# Fitting a minibinder to the helices of primosomal replication protein N

The site on primosomal replication protein N from Pasteurellaceae posed a problem of mixed chemistry. Its helices presented leucines and isoleucines right beside glutamines, a lysine and a glutamate. A binder had to cover the greasy side chains without stranding polar groups that would otherwise bond to water.

Target sequence: MKNLTALIEQLQAKVQQLTLQFAAFSDKKIYAKFDRTLFSEDFESGQFYFDQIQHTLAQIAGLKETEIPQIQFFSEKLLAQCTALSDAINQNNGRKTAPTPKIPSQREKIKHELNQLPPRERLVRYYEALQALNEKINELEDKRDTAHNEQQKAGYQHQIDITLPRRKRCLEAIEVLEEYLSFKEN

Starting binder, 67 residues: MLTIEEALAIFFRKMAKMLDVMEAEAASGGSSSARRELRKERRKFQKASRELQRLLKEEEEEEEEEQ

Predicted structure:
Amino acid sequence: MKNLTALIEQLQAKVQQLTLQFAAFSDKKIYAKFDRTLFSEDFESGQFYFDQIQHTLAQIAGLKETEIPQIQFFSEKLLAQCTALSDAINQNNGRKTAPTPKIPSQREKIKHELNQLPPRERLVRYYEALQALNEKINELEDKRDTAHNEQQKAGYQHQIDITLPRRKRCLEAIEVLEEYLSFKEN
Amino acid sequence: MLTIEEALAIFFRKMAKMLDVMEAEAASGGSSSARRELRKERRKFQKASRELQRLLKEEEEEEEEEQ
Repeated sequence: MKNLTALIEQLQAKVQQLTLQFAAFSDKKIYAKFDRTLFSEDFESGQFYFDQIQHTLAQIAGLKETEIPQIQFFSEKLLAQCTALSDAINQNNGRKTAPTPKIPSQREKIKHELNQLPPRERLVRYYEALQALNEKINELEDKRDTAHNEQQKAGYQHQIDITLPRRKRCLEAIEVLEEYLSFKEN
Repeated sequence: MLTIEEALAIFFRKMAKMLDVMEAEAASGGSSSARRELRKERRKFQKASRELQRLLKEEEEEEEEEQ
């Protein structure tokens, strides 16, 4: 493995390149609310947030190579800070707007109902959704493998390709909720 | 099978890649293709991070069993 110091220097250079893209916002107020685990204040200057990102990078640089869980924690925080600030600047600059919901869907209703459930009941519902997605993928794969021509095979493959990301998101939601429950109960 | 050192190296490589893609997104003014690439690389980073965490947990469990 390469020297940790060299890796941190590479990260510092890349963070600097990213924040240079936002230099025009250095003395401008960023009108966004942030998670307190990421930034200490809302509605501060771009420079305020750049300074907090640099503080997180300094925390990583101060760790020993053996402190790998802490390296992982602060590295994930650093990326979350960069992501949150980038998203906030893009919204304030009018570069993109939240997509307008086309029509209220059954998916949006189900998502709202899931958010009302206690975490353990929500986890059960996520496992049920995962099983349904696995069954759908298996069915599509069977139809693809028995399809009569390449056009039909391509159609089923396309449906598989759009369904796999849904399964992945479901798995990620399960992992996050399981980690939360494991931490809370310990 | 990855060692913890190898998993950490992959973790940093994916982290560096995410920073590169974020910089490109900012430079492009938030193009849809850059945003799509960022979502893809975020998932790769999350996978690398979970694998590193899994290996650290396994090492901790193995150390407990060796007592």

The starting design laid two helices on the site. Its first helix ran from the target's M1 and L4, past L11 and L79, to F22, while its second met the target's I68, Q72 and E76. None of these binders was made or assayed, so every structure and outcome is a prediction. Each trial applied several edits to the binder and was compared with the current lead, initially the starting design.

1. E5H, E23D and L52Y were predicted to bind far worse. Binder E5 had rested on the target's M1, E23 on Q17, L18 and Q21, and L52 on I68 and Q72. Aspartate shortened the reach at 23 and tyrosine added bulk at 52, but the variant had no reliable binding pose in which to check either effect.

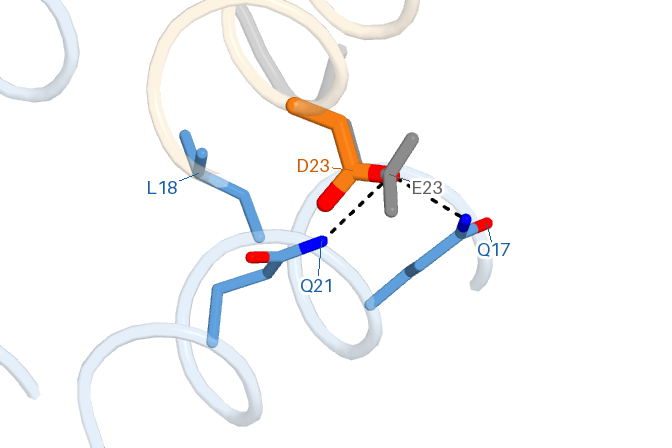
E23D beside target Q17, L18 and Q21, with the old side chain gray, the new one orange and target residues blue. Throughout, dashed lines are the polar contacts of just the one model drawn; some don't hold up in repeat predictions, and the text doesn't count them.

2. L8M, L19W and L52H also ranked far worse. Binder L8 had touched the target's M1 and I68, and L19 had nestled among K14, V15, L79 and C82. Tryptophan may have been too large for that hollow, and histidine too polar beside target I68. The model again could not place the binder with confidence.

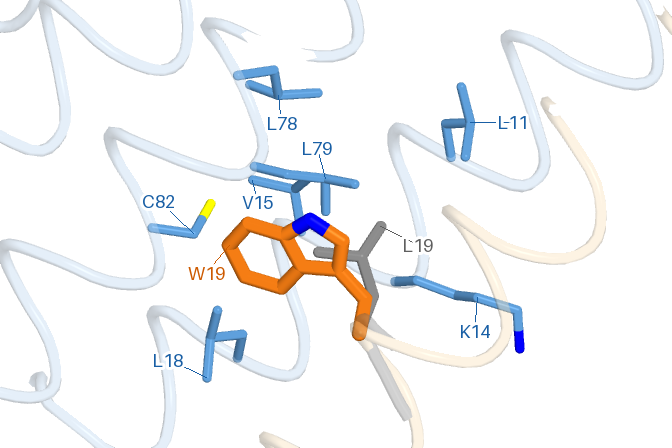
L19W laid onto the earlier design's pose, near target K14, V15, L79 and C82.

3. F12Y, R43E and F45Q were expected to reduce affinity. The binder shifted, although its Y12 kept the phenylalanine's contacts with target L4, L7, L11 and I71. Binder Q45 stayed on target L79 and hydrogen-bonded to E76 instead of lying against it, while position 43 made no lasting contact. Bringing polar groups onto greasy surface plausibly cost more than the new bond returned.

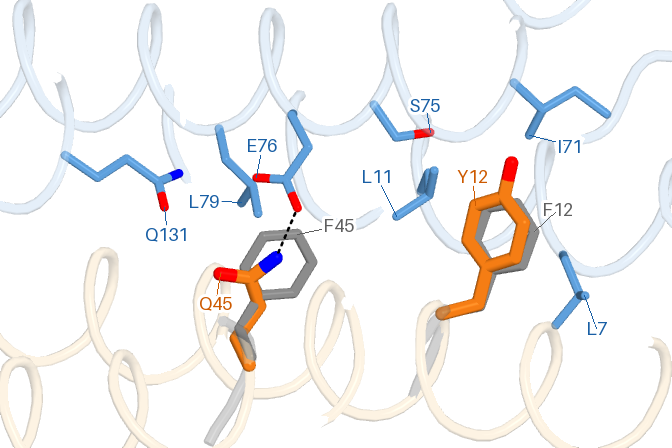
F12Y and F45Q near target L7, L11, I71, E76 and L79, with the old binder laid onto the new pose.

4. F12Y, A26N and F45R were computed to be strongly unfavorable. No dependable pose emerged. Binder A26 had sat against the target's Q21 and F22, where asparagine may have fitted poorly. Arginine at 45 could in principle have paired with target E76, but it removed the ring that had covered L79.

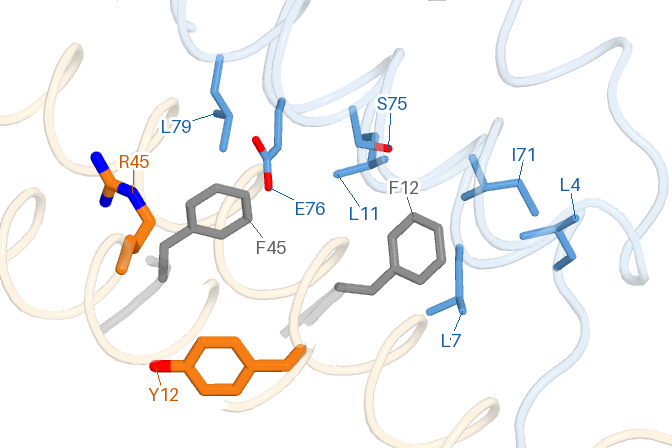
F12Y and F45R laid onto the earlier design's pose, near target L7, L11, E76 and L79.

5. D20Q, G29F and Q53L were predicted to weaken binding. Binder D20 had formed a salt bridge with target K14, which neutral glutamine only grazed, and binder A16 lost touch with that lysine too. Binder F29, in the loop, merely brushed the target, and L53 was as marginal to target Q72 as glutamine had been. The lost charge pair was the likeliest cost.

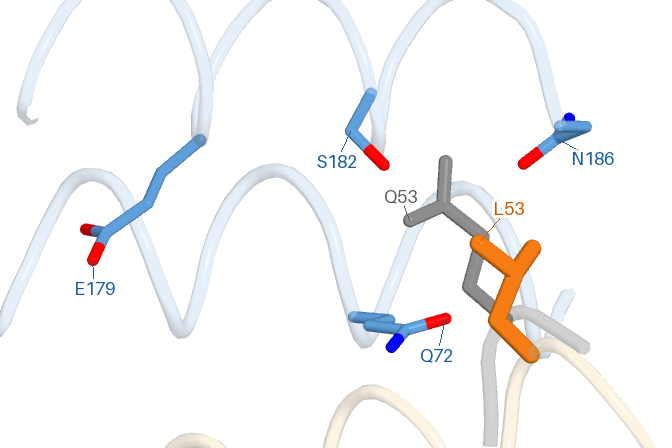
Q53L with target Q72, E179, S182 and N186.

6. A16D, E23N and R50L ranked about level with the current lead. Binder D16 gained a salt bridge to target K14 and a hydrogen bond to Q10. Binder N23 bonded to target Q21 and the backbone of K14 and L18, while L50 held no contact. However, the pose moved, separating binder F12 from target L11 and binder M22 from target T83. The polar gains may simply have offset the lost packing.

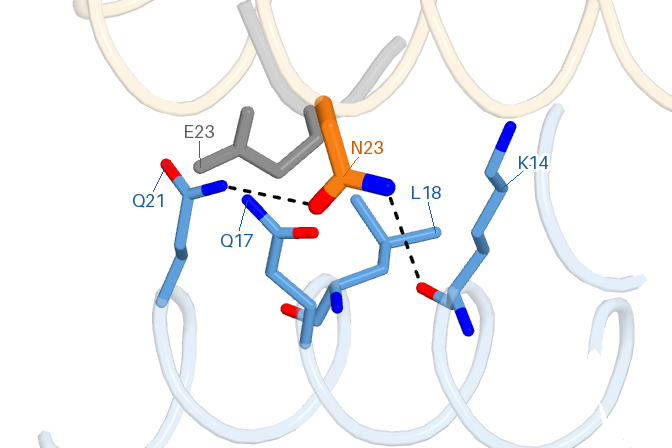
E23N with target K14, Q17, L18 and Q21.

7. M15G, V21A and E25V were predicted to bind better. Binder M15 had pressed against target L11, S75, L78 and L79, and glycine gave up nearly all of that. Binder F12 now reached target I8 and binder L19 reached L11, although the binder's A16 left K14 and its L52 left I68. Positions 21 and 25 had little or no contact. Removing the methionine perhaps let the helix settle, but the contacts did not clearly explain the gain. All three edits were carried into the current lead.

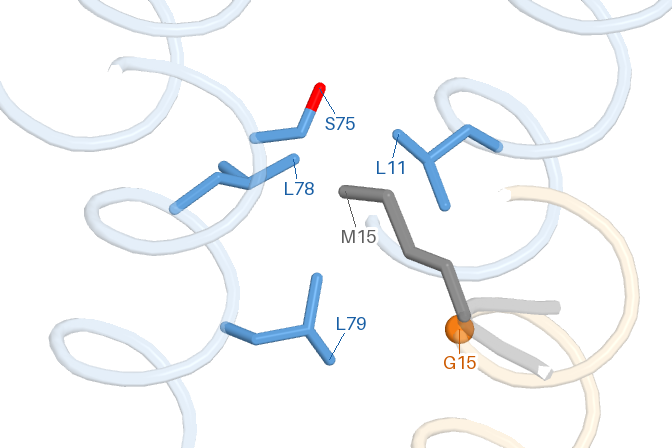
M15G with target L11, S75, L78 and L79.

8. F11H, F12Q and V25T left predicted affinity essentially unchanged. Binder F11 had lain across target Q72, S75 and E76, whereas histidine kept Q72 and hydrogen-bonded to E76. Binder Q12 retained target L7 and I8 and bonded to S75, and T25 remained peripheral. New hydrogen bonds may have compensated for reduced packing, with histidine preserving a flat ring. The edits were not kept.

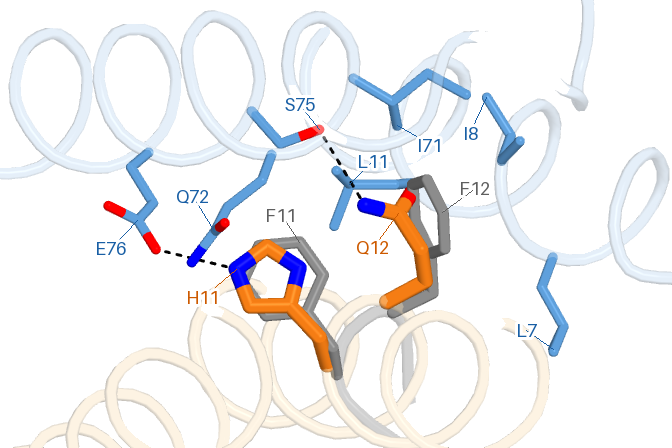
F12Q and F11H with target L7, I8, Q72, S75 and E76.

9. F11R, A27L and L56A were expected to reduce affinity sharply. Binder R11 made a salt bridge with target E76 and hydrogen bonds to S75 and the Q72 backbone, and binder L27 gained packing on Q21. Yet A56 no longer reached target I68 and P69, binder F45 left E76, and binder S49 lost a hydrogen bond to Q72. The second helix's loosened hold probably outweighed the additions.

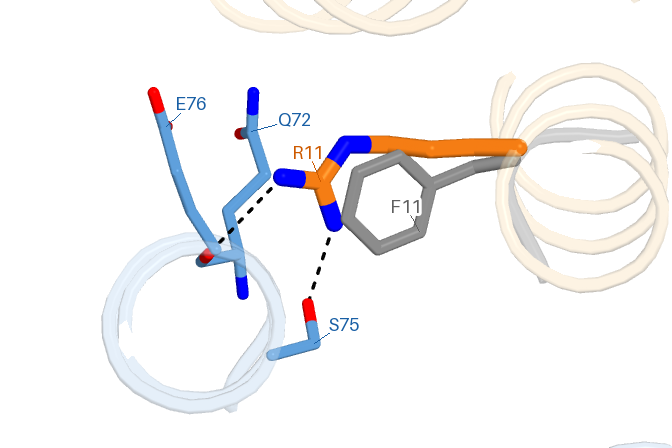
F11R with target Q72, S75 and E76.

10. F11K, M22R and V25N ranked far worse. The binder changed pose, with its K11 pairing with target E76, its R22 pairing with D87, and its N25 making no stable contact. Methionine's packing on target L18 and C82 disappeared, as did phenylalanine's on Q72 and S75. Salt bridges near the surface compete with water, and these apparently could not replace the lost packing.

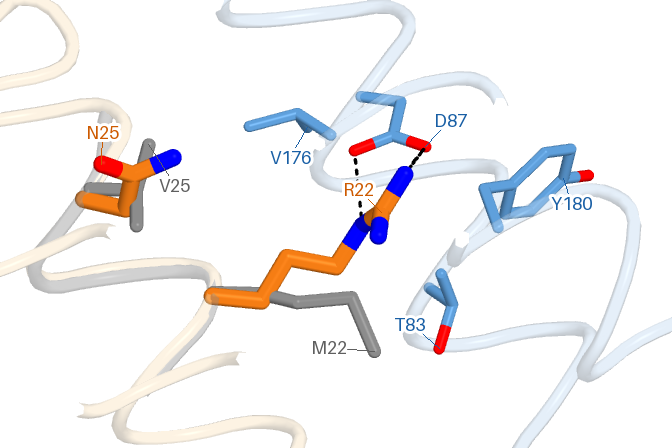
M22R and V25N near target T83 and D87, with the old binder laid onto the new pose.

11. A26G, R35Y and F45M were computed to be unfavorable. Without its methyl group, binder position 26 lost target F22 and only skimmed Q21. Binder M45 kept target L79 but not E76, and Y35 stayed at the fringe. Despite some new contacts elsewhere, both smaller side chains covered less of the target, a plausible reason for the decline.

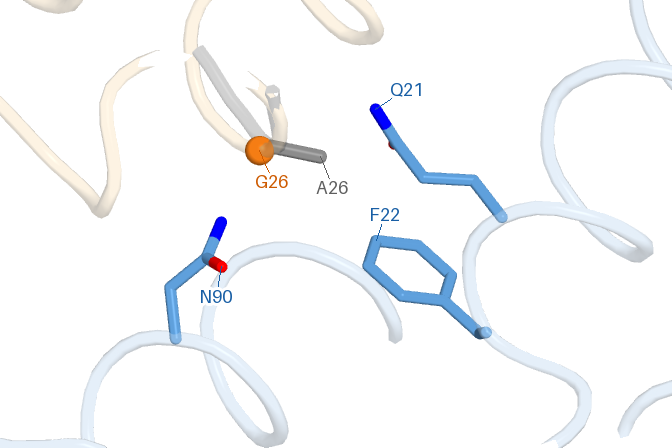
A26G with target Q21, F22 and N90.

12. E5I, A27Q and S49N were predicted to bind about as well as the current lead. Binder N49 hydrogen-bonded to target Q72 and E76 as serine had, suggesting that either small polar residue could serve. Binder I5 gave up target M1 for a faint touch on I68, and Q27 hardly met Q21. The current lead stood.

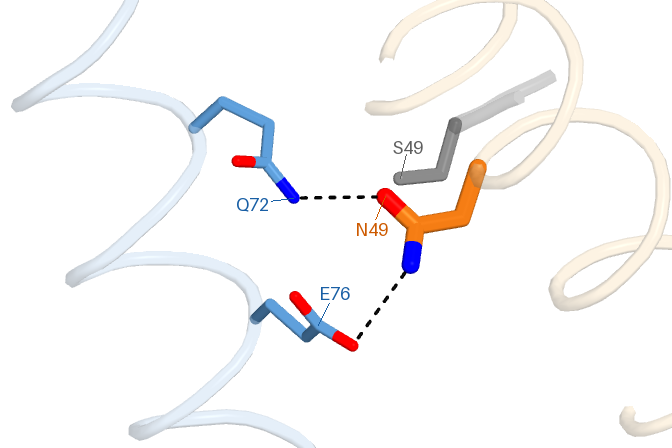
S49N with target Q72 and E76.

13. L8F, F11L and F45N were predicted to weaken binding greatly. The variant lacked a trustworthy pose. It had lost both binder rings flanking target E76 and gained one at position 8, where leucine had fitted against target M1 and I68. Either crowding or lost coverage could have been responsible.

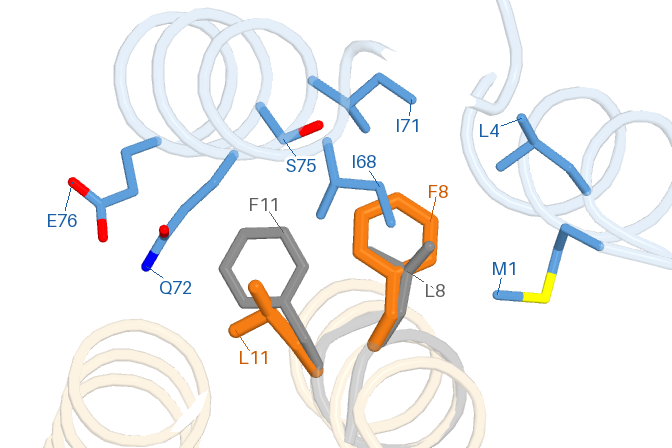
L8F and F11L laid onto the earlier design's pose, near target M1, I68, Q72, S75 and E76.

14. F12L, Q53T and L56M were expected to enhance affinity. Binder L12 kept only target L7 of the phenylalanine's partners, but the binder's L8 gained target I71, its R13 gained L7 and its A16 gained Q10. Binder T53 turned a glancing contact with target Q72 into a hydrogen bond, and M56 preserved the packing on I68 and P69. Closer seating and the new bond may both have helped. These three edits joined the current lead.

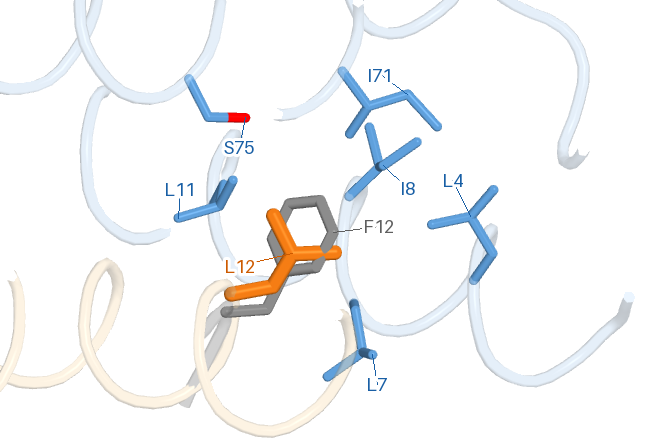
F12L with target L4, L7, I8, L11, I71 and S75.

15. F11M, A16V and L52P ranked worse. Binder V16 added contacts with target L11 and K14, but M11 lost S75 and P52 lost I68. Binder S49 also lost hydrogen bonds to target Q72 and E76, and binder M56 came off I68. Proline lacks the backbone hydrogen that a helix needs, so it may have distorted the second helix.

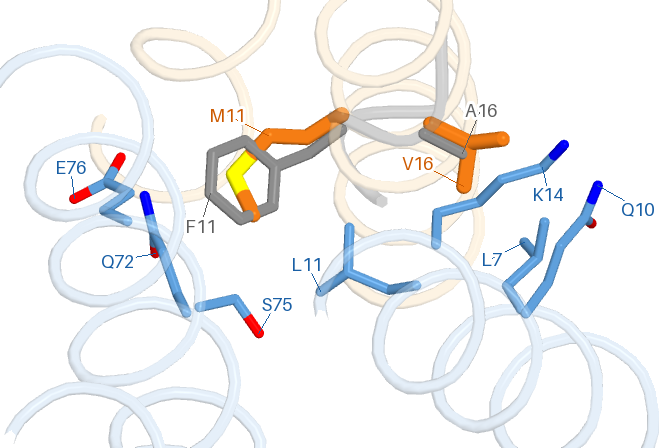
F11M and A16V near target Q10, L11, K14, Q72, S75 and E76, with the old binder laid onto the new pose.

The best design was that of trial 14, carrying F12L, M15G, V21A, E25V, Q53T and L56M. It was predicted to bind better than the start, with a confidently modelled interface.

Final binder: MLTIEEALAIFLRKGAKMLDAMEAVAASGGSSSARRELRKERRKFQKASRELTRLMKEEEEEEEEEQ

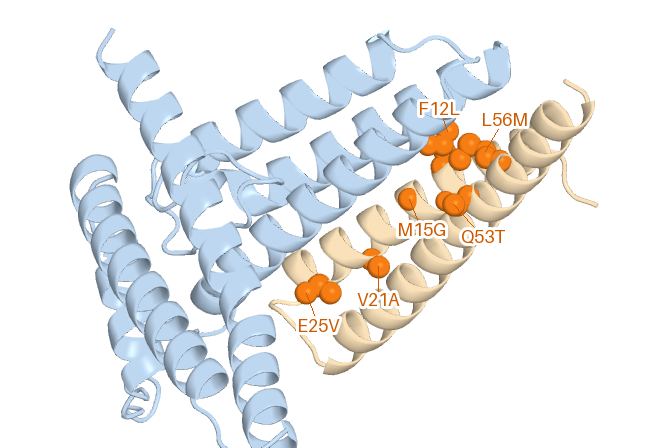
The final complex, with the target pale blue, the binder pale orange and side chains that differ from the start as orange spheres.

Because edits always came in groups, preferences at single positions remained inferences. On the first helix, the predictions favored nonpolar side chains of fitting size: L8 against target I68 and I71, L19 against V15, L79 and C82, M22 against L18, and A26 against F22. They also favored a flat ring at binder position 11, across target Q72, S75 and E76, and an acid at 20 to pair with target K14. Bigger was not always better, since the gains came with leucine at 12 and glycine at 15.

On the second helix, the predictions favored F45 over target E76 and L79, small hydrogen-bonding residues at 49 and 53 facing Q72, and leucine or methionine at 52 and 56 to cover I68 and P69. They argued against extra bulk at 8 or 19, proline within the helix, and trading established packing for salt bridges.